# Changes to an antibody against a fungal RMI1-domain protein

A glutamate on a tight loop between two strands marks this site on the target, a RecQ mediated genome instability protein 1 N-terminal domain-containing protein from Fomitopsidaceae.

Target sequence: MTTYSKQQTEPAALCQIHSISPEHVSRKLRTAGRLLMYEQETSMMLLAHGEIAVLVDLSLCLEPFKATPWLKESHSILTVIGTLEELDSPYRPPVLPLHARPVEVDLQLVLRAISVRECPQLDLELWNRAISLRDQQLGAITP

Starting antibody Fv: VH: QVQLVQSGAEVKKPGASVKVSCKAFGYIFIIDAIHWVRQAPGQGLEWVGWISARVGTTNYAQKFQGRVTMTRDTSISTAYMELSRLRSDDTAVYYCARDNYDTHNLDIWGQGTMVTVSS VL: DIQMTQSPSSVSASVGDRVTIACRASESIYSYLNWYQQRPGKAPQLLIYAASTLQSGVPSRFSGSGSGTDFTLTINSLQPEDFATYYCQQSYDDNTTFGGGTKLEIK

That glutamate is target E51. Numbering runs sequentially along each chain, without an antibody scheme. Every structure and outcome here is computed, not measured in an assay. Each variant is made from, and compared with, the incumbent, the best design so far.

## Heavy-chain D99Y/Y101D

The starting design has no reliable placement on the target, so its contacts are unknown. What does swapping this CDR-H3 aspartate and tyrosine do to binding? Predicted strength decreases. The variant's placement is also uncertain, so contacts offer no explanation.

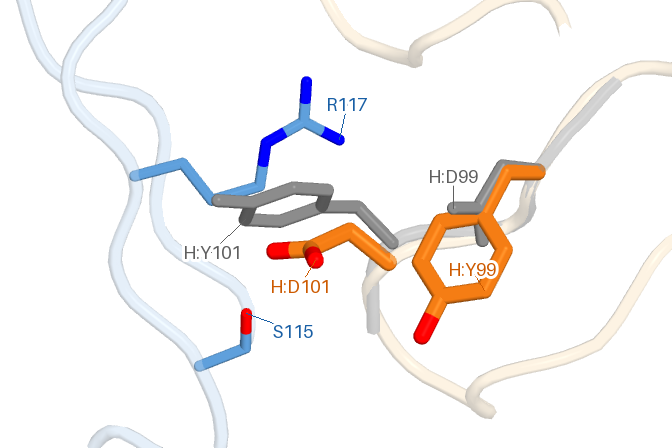
Heavy-chain D99Y/Y101D, with the old binder laid onto the new pose, shows old side chains in gray, new ones in orange and target S115 and R117 in blue. In every panel, a dashed line is a polar contact in that particular model; some don't hold up in repeat predictions, and the text doesn't count them.

## Heavy-chain D99L/H104N

Would the antibody bind better or worse with leucine and asparagine replacing this CDR-H3 aspartate and histidine? Worse, by prediction. A negative charge and a ring disappear together, and no dependable structure shows which matters.

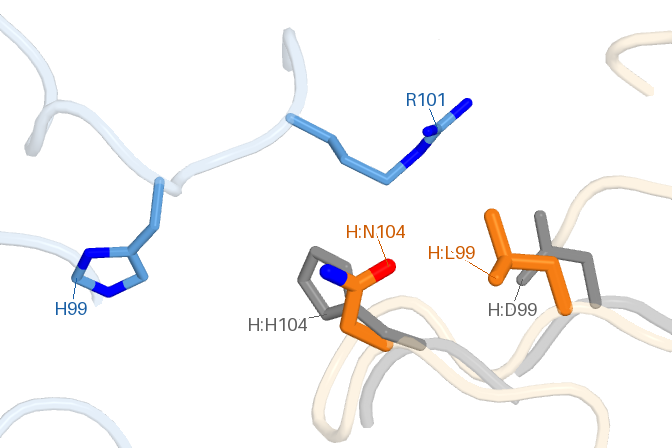
Heavy-chain D99L/H104N with target H99 and R101.

## Heavy-chain R98K/D99Y

This CDR-H3 pair keeps a positive charge and trades an acid for a ring. Is that a gain, a loss or neutral? A predicted loss, again without trustworthy contacts.

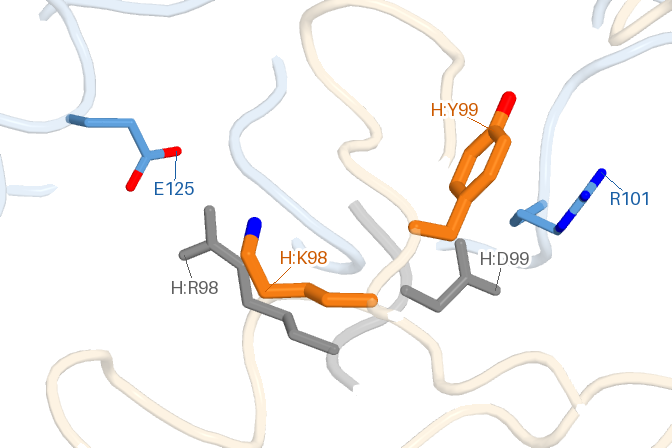
Heavy-chain R98K/D99Y with target R101 and E125.

## Heavy-chain I28N/D32R

With an isoleucine made polar and a charge reversed in CDR-H1, would the antibody hold on more firmly? No, less firmly, as modelled. Where it sits remains unresolved.

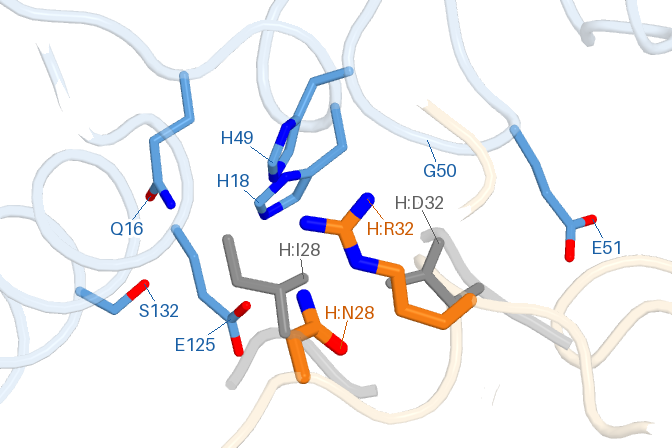
Heavy-chain I28N/D32R with target residues including H18, H49 and E51.

## Heavy-chain R54T

How does replacing this long, charged CDR-H2 arginine with a small threonine affect binding? Computed strength decreases, for reasons the uncertain structure cannot reveal.

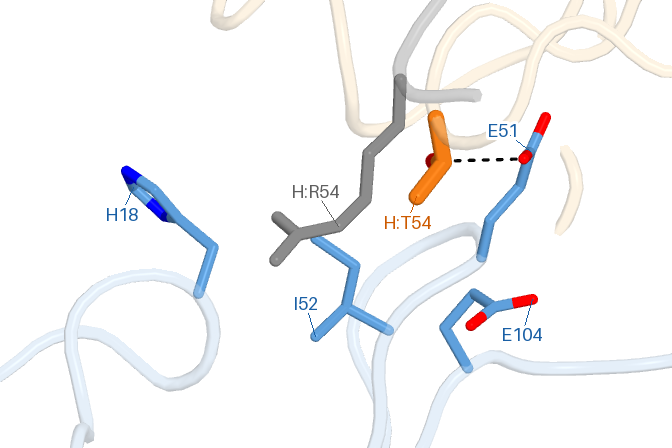
Heavy-chain R54T with target H18, E51, I52 and E104.

## Light-chain Y32H/Y92Q

Is binding better or worse when these CDR-L1 and CDR-L3 tyrosines become smaller polar residues? It is predicted to be worse. Lost aromatic surface might matter, but no reliable contacts show this.

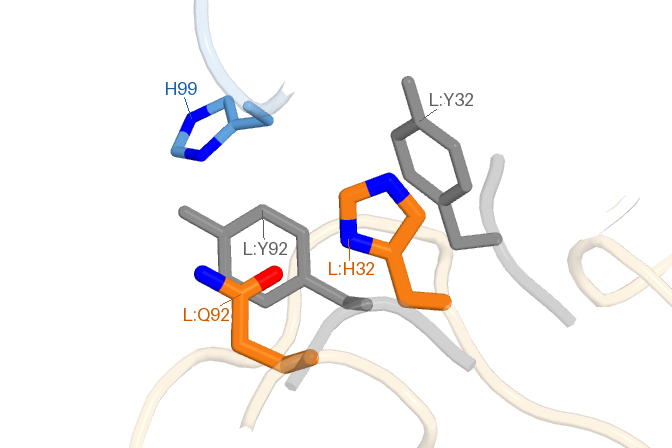
Light-chain Y32H/Y92Q with target H99.

## Heavy-chain R98N

Does removing this positive charge at the base of CDR-H3 bring a gain, a loss or neither? A computed loss, with no settled structure to explain it. The starting design remains the incumbent.

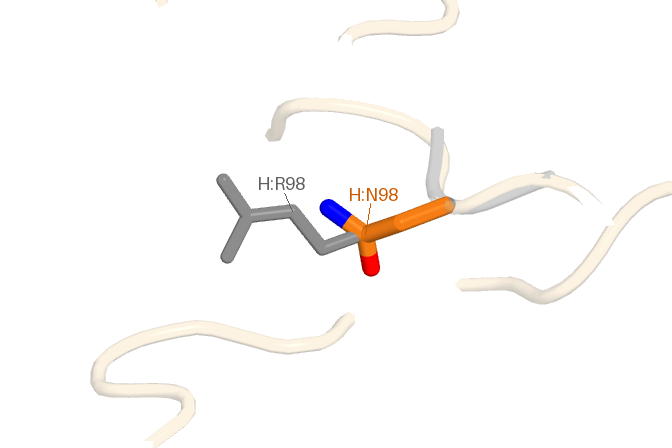
Heavy-chain R98N, with the old binder laid onto the new pose and no target residue near enough to draw.

## Heavy-chain I31Y

This CDR-H1 isoleucine has no known partner. Would tyrosine give a firmer hold? Yes, a far firmer one is predicted, and the variant becomes the incumbent.

The antibody now has a well-defined placement. Heavy-chain Y31 lies against target H18, H49 and I52 and hydrogen-bonds to the side chain and backbone of H18, while its own backbone bonds to that of target E51. A broad ring with a polar tip probably suits this partly polar patch by combining packing with hydrogen bonding.

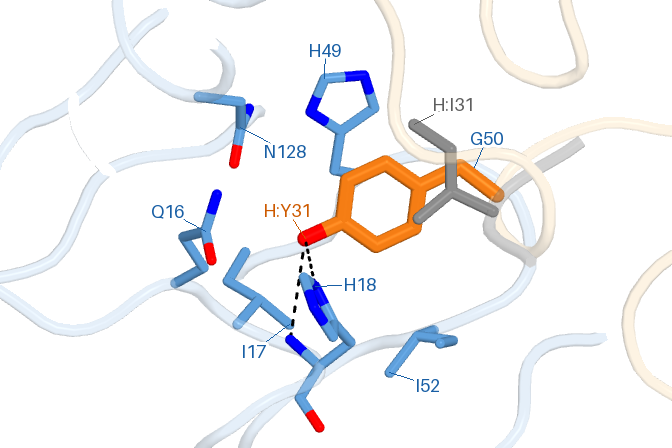
Heavy-chain I31Y with target residues including H18, H49 and I52.

## Heavy-chain R54H/T103E

Heavy-chain R54 rests against target I52 and forms a salt bridge with E104, while heavy-chain T103 has no consistent partner. What impact do histidine and glutamate have? Predicted binding strength increases, and both changes carry forward.

Heavy-chain H54 touches target E51, I52 and E104, and heavy-chain E103 forms a salt bridge with target R34. The heavy-chain A33 backbone gains a hydrogen bond to target E51, while light-chain Y32 leaves target H99. The new contacts may outweigh the lost bridge, but neither change can be credited alone.

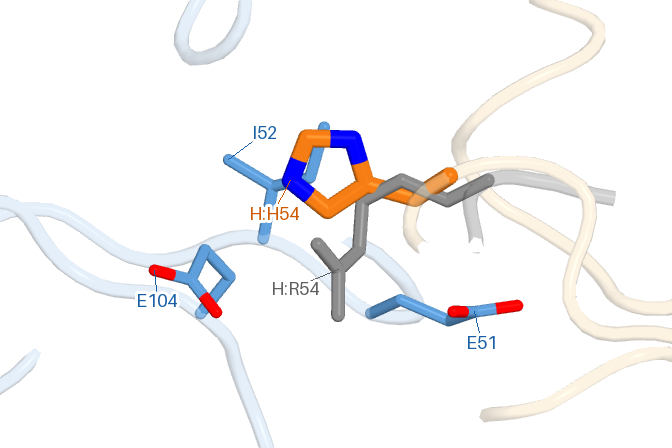
Heavy-chain R54H with target E51, I52 and E104.

## Heavy-chain I28E/D32F

Heavy-chain I28 contacts target H18 and N128, and heavy-chain D32 only grazes target G50 and E51. Would glutamate and phenylalanine bind better or worse? Better, by prediction, making this the incumbent.

Heavy-chain E28 stays against target N128, adding a salt bridge to R129 and a hydrogen bond to S132. Heavy-chain F32 covers target H49 and G50. Heavy-chain Y31 gains a hydrogen bond to target Q16, and light-chain Y32 returns to target H99. In exchange, heavy-chain H54, D102 and E103 lose their respective links to target E51, G50 and R34. The pair plausibly helps by placing an acid beside an arginine while removing one beside a glutamate.

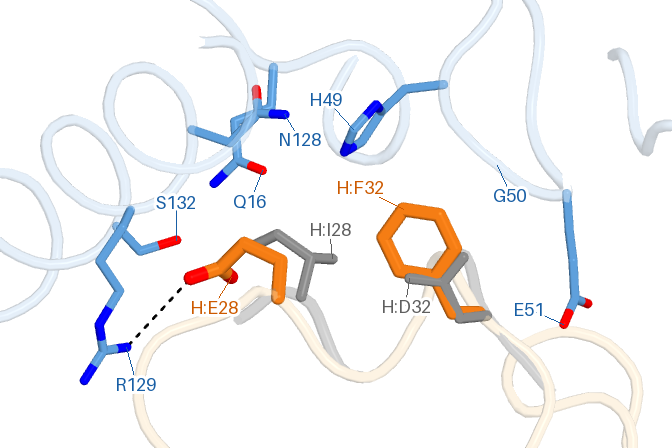
Heavy-chain I28E/D32F with target residues including H49, G50, R129 and S132.

## Heavy-chain S52H

In CDR-H2, this serine hydrogen-bonds to target E51. Is histidine a gain, a loss or neutral? A large predicted loss, so serine stays. The antibody can no longer be placed reliably, perhaps because a ring cannot fit where the small hydroxyl does.

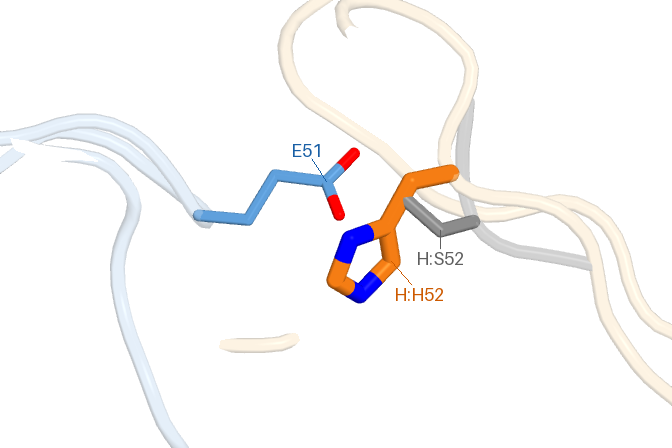
Heavy-chain S52H with target E51.

## Heavy-chain A33P

This alanine's backbone hydrogen-bonds to target E51. Would proline make the antibody hold more firmly? Yes, more firmly as modelled, and the change is kept.

Proline has no backbone NH to donate, and it nestles against target E51 instead. That packing, or a stiffer CDR-H1, may more than repay the lost bond.

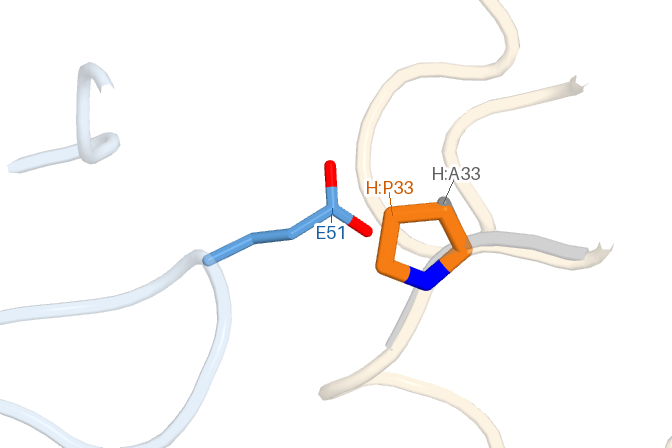
Heavy-chain A33P with target E51.

## Heavy-chain Y31L

The incumbent's tyrosine hydrogen-bonds to target Q16 and the backbones of I17 and H18, and presses against H18, H49, I52 and N128. What does leucine do to binding? Computed strength decreases, so tyrosine stays.

Leucine retains contact with target H18, H49 and I52 and the backbone bond to E51, but loses the other hydrogen bonds and the N128 contact. Heavy-chain E28 trades target N128 and R129 for H18, giving up its salt bridge. Hydrophobic packing alone seems an incomplete substitute.

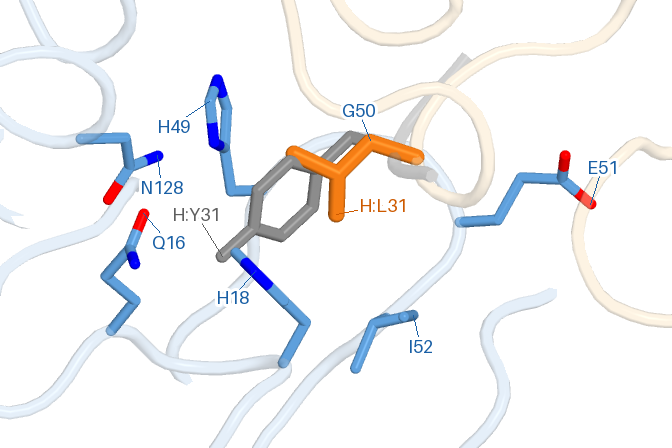
Heavy-chain Y31L with target residues including Q16, H18, H49 and I52.

## Heavy-chain D102L

This CDR-H3 aspartate sits against target R34 in a salt bridge. Would leucine bind better or worse? Far worse, according to the prediction, and the incumbent stands. No dependable placement remains. Leucine is similar in shape but uncharged, which suggests that the charge matters.

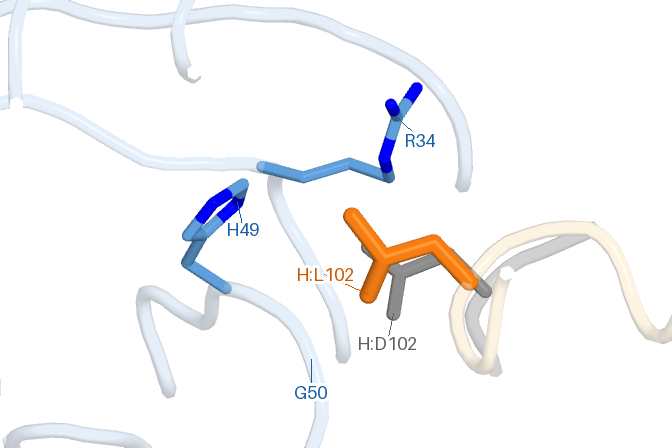
Heavy-chain D102L, laid onto the earlier design's pose, with target R34, H49 and G50.

## Light-chain Y30D

This CDR-L1 tyrosine leans on target H99. Does aspartate count as a gain, a loss or neutral? About neutral by prediction, so the change is not kept. Aspartate hydrogen-bonds to the same histidine, apparently a fair trade for the ring contact.

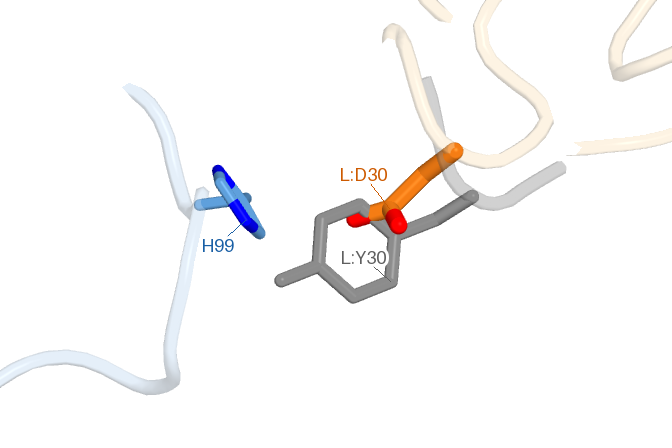
Light-chain Y30D with target H99.

## Heavy-chain Y31Q

This tyrosine combines hydrogen bonds along target Q16 to H18 with broad packing. Would glutamine hold more firmly? No, far less firmly in the prediction, leaving the incumbent in place.

Glutamine touches target H18 and H49, hydrogen-bonds to H49 and keeps the backbone bond to E51. It loses target I52, N128 and the bonds along Q16 to H18, and heavy-chain E28 again loses its bridge to target R129. Since leucine keeps the target I52 contact and suffers less, the patch probably rewards hydrophobic bulk as well as polar reach.

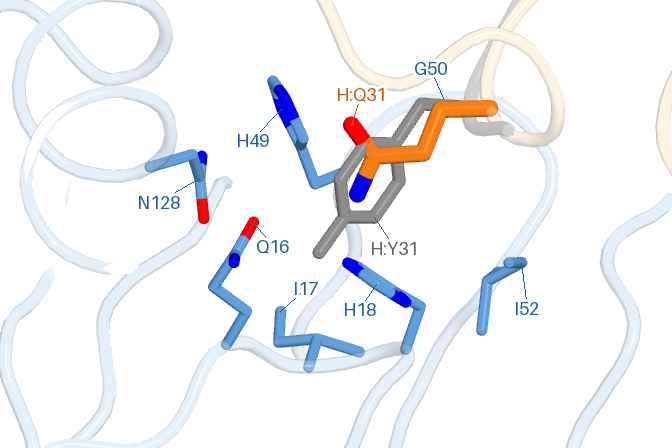
Heavy-chain Y31Q with target residues including H18, H49, I52 and N128.

## The resulting design

The best design carries heavy-chain I28E/I31Y/D32F/A33P/R54H/T103E with the light chain unchanged. It has a confidently modelled interface and is predicted to bind far better than the start.

Final sequence: VH: QVQLVQSGAEVKKPGASVKVSCKAFGYEFIYFPIHWVRQAPGQGLEWVGWISAHVGTTNYAQKFQGRVTMTRDTSISTAYMELSRLRSDDTAVYYCARDNYDEHNLDIWGQGTMVTVSS VL: DIQMTQSPSSVSASVGDRVTIACRASESIYSYLNWYQQRPGKAPQLLIYAASTLQSGVPSRFSGSGSGTDFTLTINSLQPEDFATYYCQQSYDDNTTFGGGTKLEIK

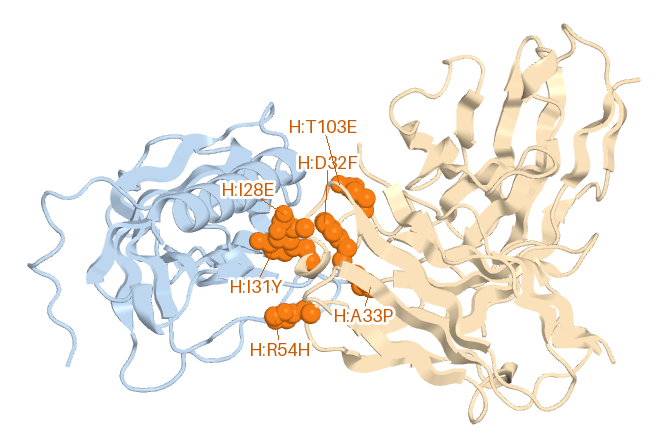
The whole complex, with the target pale blue, the antibody pale orange and side chains that differ from the start as orange spheres.

## What this target wants

The predictions favor, above all, tyrosine at heavy-chain 31, packed against target H18, H49 and I52 and hydrogen-bonded nearby. Around target E51, they favor a small serine at heavy-chain 52 and proline at heavy-chain 33. Heavy-chain E28 with F32, and H54 with E103, are supported only as pairs.

Complementary charges surround this center. Heavy-chain E28, D99 and D102 meet target R129, R101 and R34 respectively, and heavy-chain R98 meets target E125. Light-chain Y30, Y32 and Y92 gather at target H99, with aspartate tolerated at light-chain 30.

The predictions argue against aliphatic residues or glutamine at heavy-chain 31, a bulky histidine at heavy-chain 52, and removing the charge from heavy-chain 98 or 102.